# A nanobody against a Streptacidiphilus aminoglycoside phosphotransferase

The surface this nanobody covers combines helical faces, offering both greasy and charged side chains, with a hydrophobic stretch of loop. It belongs to an aminoglycoside phosphotransferase from Streptacidiphilus, and the sequence may be just one domain of that protein.

Target sequence: MTTQLGDDAHYVDTTARLFGWLVDWQESGRLLLRRGEWVAQVHFSASRAFVRSLVHGPARESRELGLTETIKLLEREGFPVPRLGS

Starting nanobody: EVQLVESGGGLVQPGGSLRLSCVGSGRTSSILLQGWYRQAPGQEPEFLARIMRIGYIRYADSVKGRFTISRDLAKSTVYLQMDYLKPEDTAVYYCNAADLNVPELAWGQGTQVTVSS

Predicted complex (target, then binder):
């Protein structure tokens, strides 16, 4: 059986890096992500499965995001997708 | 360098299905993300689906449940299965790849999909 331990952590980490976020793994095992005025603090379980993200944007209080919403944020606020012809 | 070639487009009736292929060649071992986009005339490109090397998949809300991304690593090929096609799905479909070590994303030349009766 192939072990998938830490796959959620790898998914978030790789997405953040590909889309141009600054990535800081803390000793607590939390992942701190920064881009512009955006800050996301990502929590993982002991098995490295995603638990939650606590996110601060330019003008508002902390919000809690699930995994899909965290990935969408990283993509939305990250490195722009190249444009095809026009 | 990486080259991507799309195929499988064509004319299909509403409600029909198509499977697009994206064959990669060249230095593909460093690719971390592959995906599909489409562009209709006069519109901005639209993200459809992406798959990470480690297997995670994300779909645009507009196609979730109708489109499926998959891959065959031995053939360096990524697929987009498109079911229940609608006239609104008419566009040129492009695949792409991303890599941390290469600043420019690789893109295919596109394959036309036309959904019409």
């Amino acid at each position: 059986m192939t072990t998938q331990l830490g796959d959620d952590a790898h998914y978030v980490d790789t997405t953040a890096r590909l889309f141009g976020w600054l990535v800081d793994w803390q000793e607590s095992g939390r992942l701190l992500l920064r881009r512009g005025e955006w800050v996301a603090q990502v929590h993982f379980s002991a098995s490295r499965a995603f638990v939650r993200s606590l996110v601060h944007g330019p003008a508002r209080e902390s919000r809690e995001l699930g995994l899909t919403e965290t990935i969408k944020l990283l993509e939305r606020e990250g490195f722009p997708v190249p444009r095809l012809g026009s | 360098e990486v080259q991507l070639v799309e195929s499988g487009g064509g004319l299909v009736q509403p409600g029909g299905s198509l499977r697009l292929s994206c064959v990669g060649s060249g230095r593909t071992s460093s690719i971390l993300l592959q995906g599909w986009y489409r562009q209709a005339p006069g519109q901005e490109p639209e993200f459809l689906a992406r798959i990470m090397r480690i297997g995670y998949i994300r779909y645009a809300d507009s196609v979730k449940g109708r489109f499926t991304i998959s891959r065959d690593l031995a053939k360096s090929t990524v697929y987009l299965q498109m079911d229940y096609l609608k006239p609104e799905d008419t566009a040129v479909y492009y695949c792409n790849a991303a890599d941390l070590n290469v600043p420019e994303l690789a893109w295919g030349q596109g394959t036309q999909v036309t959904v019409s009766s």

Numbering runs sequentially along each chain, without an antibody numbering scheme. All structures and binding changes here are computed by a model, and none is measured.

At the outset, the binder's CDR1 and CDR3 lie against the target helix carrying Thr14, Arg17, Leu18 and Phe19. CDR2 covers target Asp7, Asp8, His10 and Tyr11, while binder Arg50, Arg58 and Asp61 form salt bridges with Glu75 or Lys72. Framework side chains cover target Val81, Pro82 and Leu84. Each step mutates the template, meaning the best design so far, and is compared with it.

## 1. Position 104

Binder Glu104, in CDR3, has no steady contact with the target. What follows from changing glutamate 104 to tyrosine?

Result: Predicted affinity increases, and this design becomes the template. The pose shifts, and Tyr104 lies against target Phe79, Pro80, Val81 and Pro82, hydrogen bonding to the Phe79 backbone. Binder Trp107 also reaches Val81. An aromatic ring probably suits this nonpolar loop better than a carboxylate does.

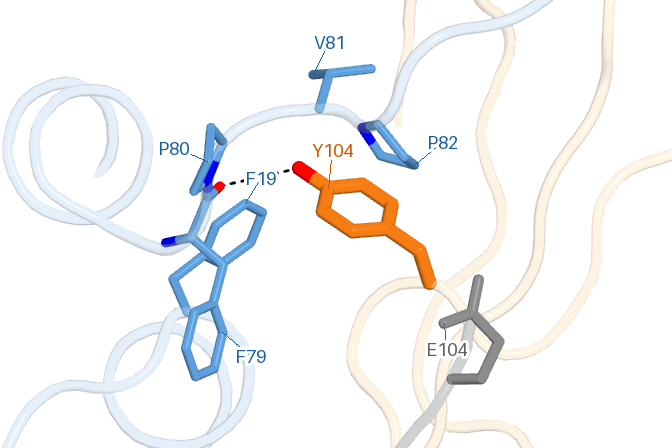
Glutamate 104 to tyrosine beside target Phe19 and Phe79 to Pro82, with the old side chain gray, the new one orange and target residues blue. Dashes in these pictures mark polar contacts in a single prediction; the description keeps to bonds found in a majority of the models.

## 2. Positions 56 and 98

Binder Tyr56 rests on target Asp7, Asp8 and Tyr11 and hydrogen bonds to Asp8, backbone included. Binder Ala98 grazes Leu18. How does tyrosine 56 to histidine fare alongside alanine 98 to methionine?

Result: Computed binding drops sharply, and the model cannot place the binder reliably. Histidine may fall short of Asp8, or methionine may crowd Leu18; the pair cannot tell us which.

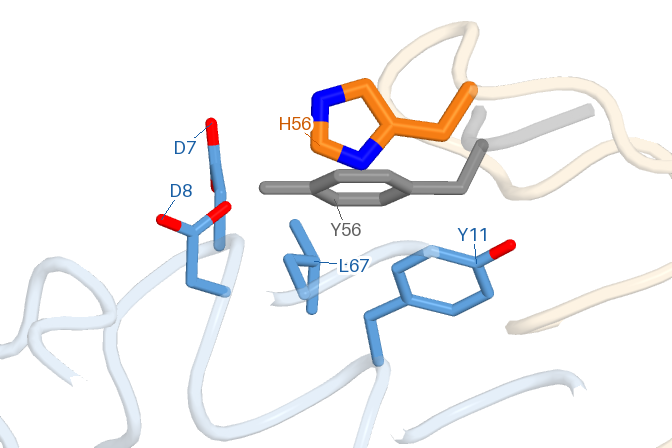
Tyrosine 56 to histidine, with target Asp7, Asp8 and Tyr11.

## 3. Positions 33 and 104

Binder Leu33 touches target Leu18, and Tyr104 covers the Phe79 loop. What happens with leucine 33 to isoleucine plus tyrosine 104 to phenylalanine?

Result: This is a far poorer predicted binder, with no trustworthy pose. Isoleucine branches nearer the backbone and phenylalanine lacks the hydroxyl, so either could be responsible.

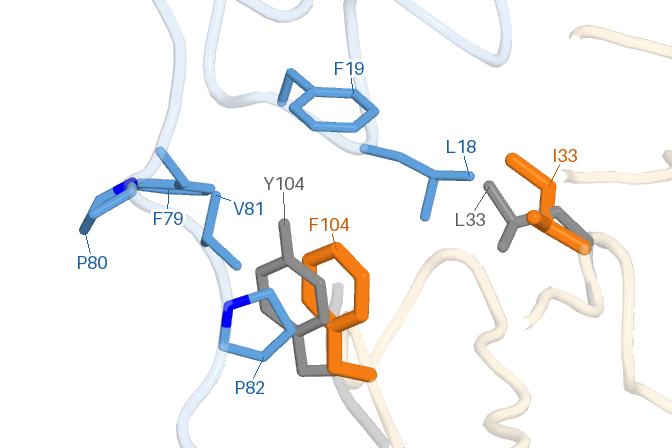
Leucine 33 to isoleucine and tyrosine 104 to phenylalanine, with target Leu18, Phe19 and the Phe79 loop.

## 4. Positions 100 and 103

In CDR3, Leu100 leans on target Arg17 and Leu18, and Pro103 on Phe79. What do leucine 100 to valine and proline 103 to valine do together?

Result: The pair is predicted to be severely damaging, and the binding mode becomes uncertain. Shortening residue 100 could weaken packing, while removing proline could loosen the loop.

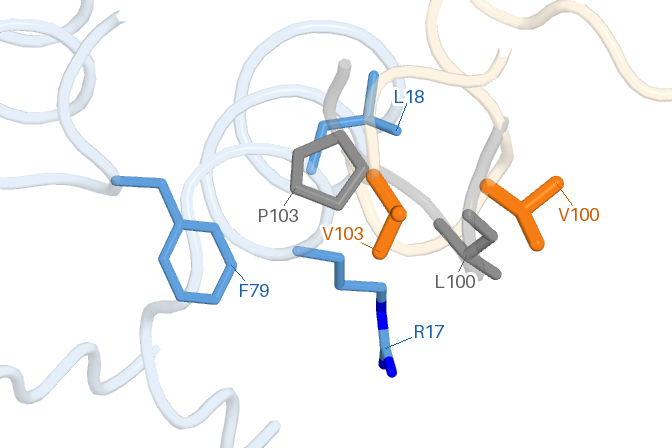
Leucine 100 to valine and proline 103 to valine, with target Arg17, Leu18 and Phe79.

## 5. Positions 102 and 104

Binder Val102 makes no lasting contact, whereas Tyr104 lies along target Phe79 to Pro82. Where do valine 102 to threonine and tyrosine 104 to glutamate take us?

Result: Predicted affinity decreases steeply. The pose shifts, Thr102 finds no steady partner, and Glu104 only brushes target Leu18. Binder Leu32, Arg53 and Ile54 make new contacts with Tyr11, but Tyr37 leaves Val81, and Met52 leaves Tyr11 and Thr14. Losing the ring is the likelier cause, though it is not isolated.

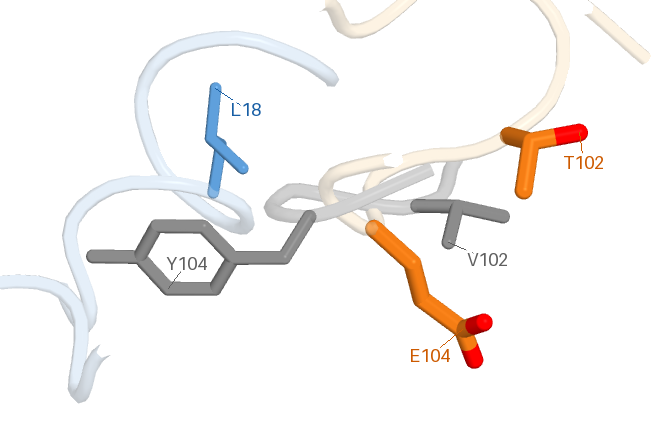
Valine 102 to threonine and tyrosine 104 to glutamate, with target Leu18.

## 6. Positions 56 and 103

Binder Tyr56 hydrogen bonds to target Asp8, and Pro103 meets Phe79. What if we combine tyrosine 56 to phenylalanine with proline 103 to valine?

Result: Computed binding goes far down, leaving no dependable pose. Phenylalanine has no hydroxyl to offer Asp8, but Val103 was also present in step 4 and is equally suspect.

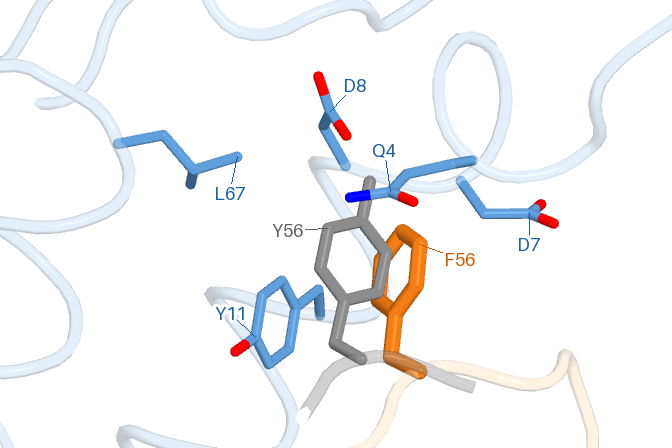
Tyrosine 56 to phenylalanine, with target Asp7, Asp8 and Tyr11.

## 7. Positions 104 and 105

Binder Tyr104 sits on the target's Phe79 loop, while Leu105 has no stable contact. What is the effect of tyrosine 104 to glutamate with leucine 105 to alanine?

Result: The variant is a much poorer predicted binder and cannot be positioned with confidence. This echoes step 5, suggesting that glutamate fits the loop badly, although Ala105 may contribute.

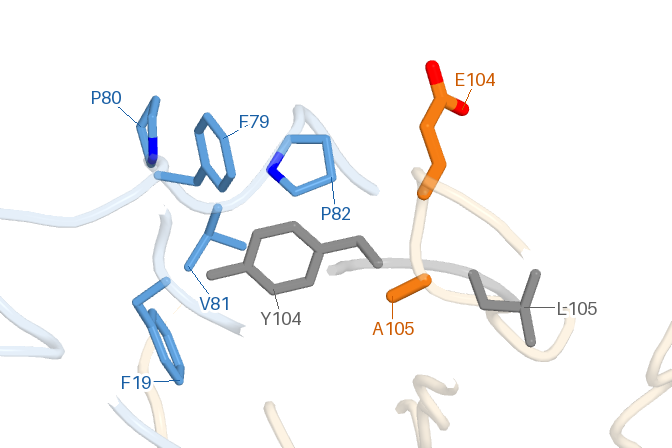
Tyrosine 104 to glutamate and leucine 105 to alanine, with target Phe19 and Phe79 to Pro82.

## 8. Position 58

Binder Arg58 lies against target Lys72, a like charge, and forms a salt bridge with Glu75. How does the interface respond to changing arginine 58 to tyrosine?

Result: Predicted affinity falls heavily, and no reliable pose emerges. The salt bridge probably outweighs any repulsion from Lys72, and a rigid, neutral ring cannot replace it.

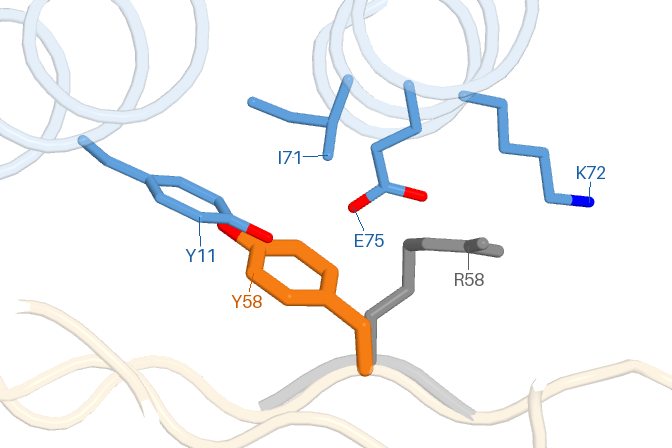
Arginine 58 to tyrosine, with target Ile71, Lys72 and Glu75.

## 9. Positions 33 and 104

Binder Leu33 contacts target Leu18, and Tyr104 spans Phe79 to Pro82. What comes of leucine 33 to methionine with tyrosine 104 to phenylalanine?

Result: The pair is predicted to be tolerated, with essentially no change, so the template stays. Met33 touches both Leu18 and Phe19, while Phe104 keeps only Pro82 and loses the hydrogen bond. Gain and loss may cancel. Since Phe104 is acceptable here, suspicion for step 3 moves toward Ile33.

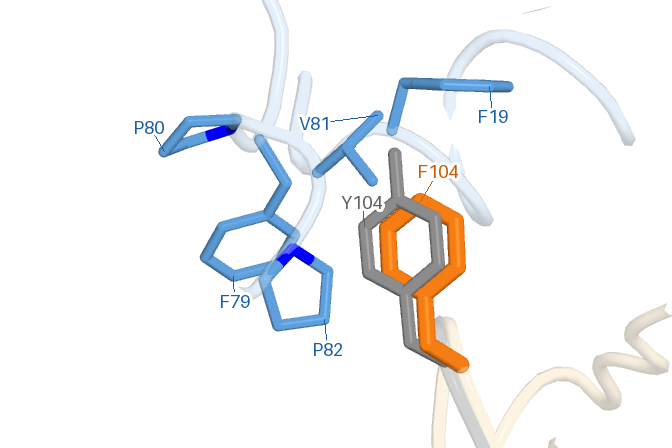
Tyrosine 104 to phenylalanine, with target Phe19 and Phe79 to Pro82.

## 10. Positions 54 and 103

Binder Ile54 nestles against target His10 and Tyr11, and Pro103 against Phe79. What should we expect from isoleucine 54 to valine plus proline 103 to valine?

Result: Computed binding goes down greatly, and the pose is in doubt. Val54 offers the helix one carbon fewer, but the recurring Val103 prevents a separate verdict.

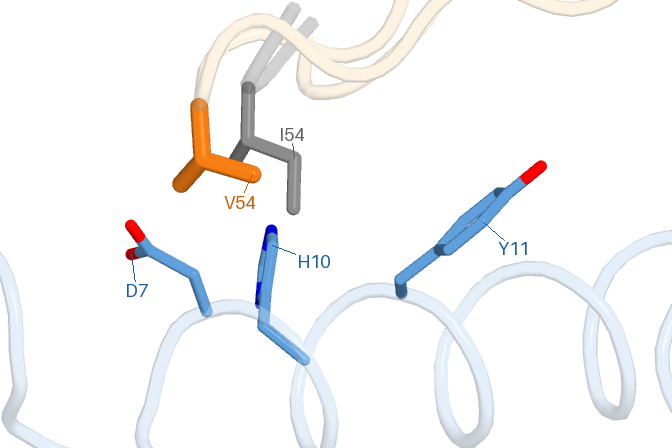
Isoleucine 54 to valine, with target Asp7, His10 and Tyr11.

## 11. Position 33

Binder Leu33 rests on target Leu18. What does leucine 33 to phenylalanine do alone?

Result: The mutation is predicted to be highly damaging, with no convincing placement of the binder. This site seems to accommodate leucine or flexible methionine, but not a broad, rigid ring.

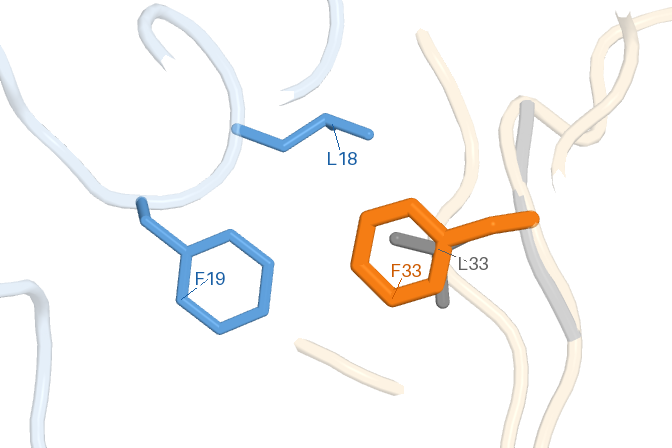
Leucine 33 to phenylalanine, with target Leu18 and Phe19.

## 12. Position 103

Binder Pro103 sits against target Phe79. How does changing proline 103 to leucine turn out?

Result: Predicted affinity decreases markedly, and the model settles on no secure pose. Hydrophobicity is apparently not enough; proline's compact ring and backbone restraint may shape CDR3 for this surface.

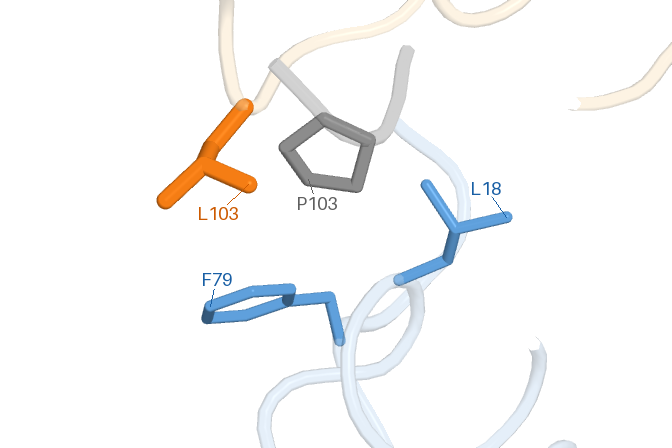
Proline 103 to leucine, with target Leu18 and Phe79.

## 13. Position 98

Binder Ala98 makes only a glancing contact with target Leu18. What happens with alanine 98 to methionine by itself?

Result: We get a far poorer predicted binder whose pose is unreliable. There is probably little room for a long side chain. This mutation could account for step 2, leaving His56 unjudged.

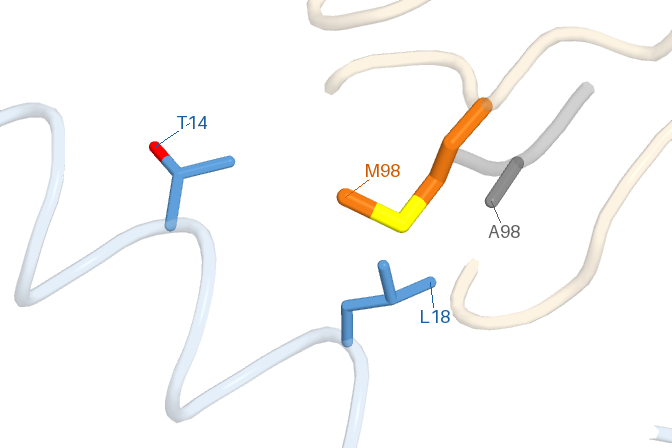
Alanine 98 to methionine, with target Thr14 and Leu18.

## 14. Positions 33 and 102

Binder Leu33 touches target Leu18, and Val102 has no regular partner. What follows from leucine 33 to glycine together with valine 102 to asparagine?

Result: Computed binding goes up, and both mutations enter the template. Gly33 makes no steady contact and Asn102 just skims Leu18. Elsewhere, binder Pro103 gains target Phe19, and Arg58 gains Ile71. Removing bulk at 33 may let CDR3 settle closer, but neither mutation can be credited alone.

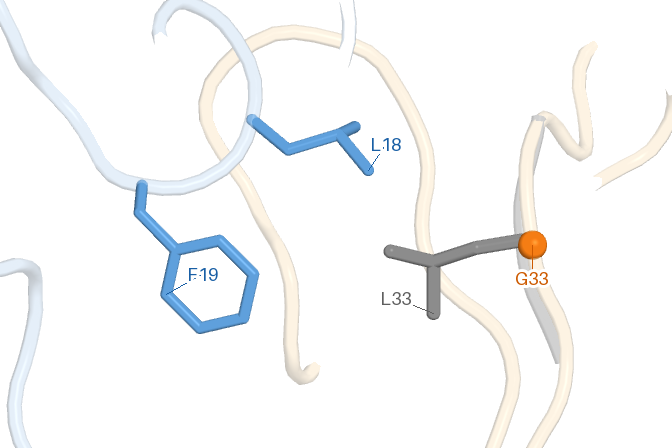
Leucine 33 to glycine, with target Leu18 and Phe19.

## 15. Position 103

Binder Pro103 now contacts target Leu18, Phe19 and Phe79. What does proline 103 to valine do in this template?

Result: The mutation is predicted to be strongly damaging. Val103 holds no steady contact, and binder Leu32 loses Thr14. As with leucine, the loop probably loses the shape proline gave it. Val103 might therefore also explain steps 4, 6 and 10, although they use the earlier template.

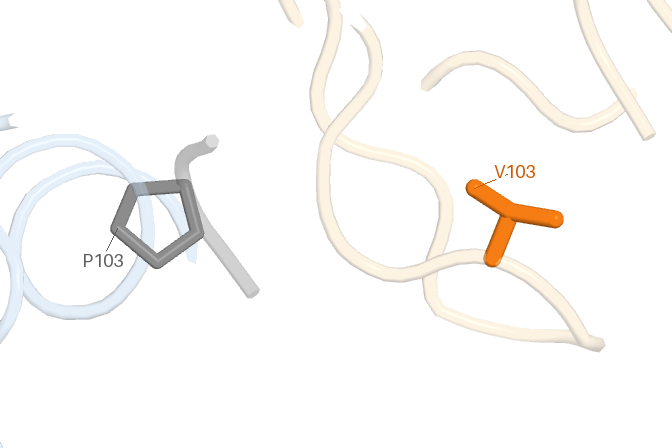
Close-up of proline 103 to valine in the binder.

## 16. Position 99

Binder Asp99 only lightly touches target Leu18. What is the consequence of changing aspartate 99 to tyrosine?

Result: Predicted affinity decreases drastically, and the pose cannot be established. So faint a contact does not explain this; the ring may crowd or reshape CDR3.

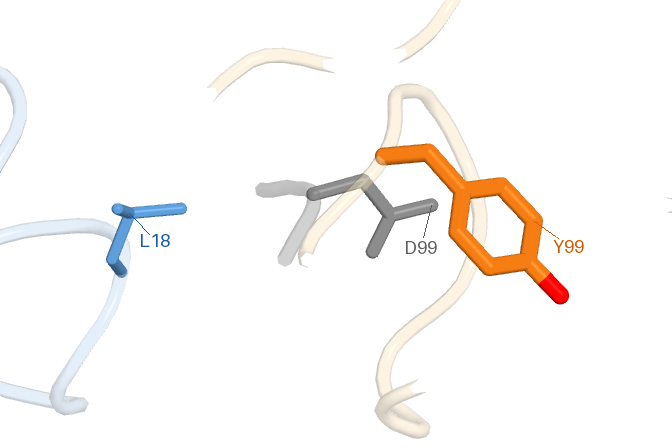
Aspartate 99 to tyrosine, with target Leu18.

## What this target asks of a binder

The best design comes from step 14 and carries Gly33, Asn102 and Tyr104. It is a far better predicted binder than the starting nanobody, with a confidently modelled interface.

Final sequence: EVQLVESGGGLVQPGGSLRLSCVGSGRTSSILGQGWYRQAPGQEPEFLARIMRIGYIRYADSVKGRFTISRDLAKSTVYLQMDYLKPEDTAVYYCNAADLNNPYLAWGQGTQVTVSS

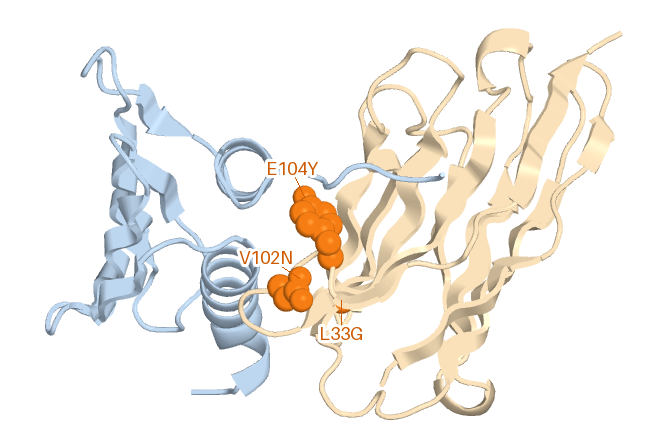
The final complex, with the target pale blue, the binder pale orange and side chains that differ from the start as orange spheres.

The predictions favor an aromatic residue at binder position 104, with tyrosine both covering the target's Phe79 to Pro82 loop and bonding to its backbone. They favor proline at 103, against Leu18, Phe19 and Phe79, and arginine at 58, paired with Glu75. Near Leu18 they favor small residues: alanine at 98, and glycine at 33 when accompanied by Asn102.

The modelled interface also keeps binder Met52, Ile54 and Tyr56 around target Tyr11, with Tyr56 bonded to Asp8, and Leu32 and Leu100 on the same helix. Binder Arg50 and Asp61 pair with Glu75 and Lys72, while Tyr37, Pro45, Tyr94 and Trp107 cover the patch around Val81 and Leu84. None of these is tested alone, so the support for them is weaker.

The predictions argue against phenylalanine at 33, methionine at 98, tyrosine at 58 or 99, and leucine or valine at 103. Paired mutations also cast doubt on isoleucine at 33 and glutamate at 104.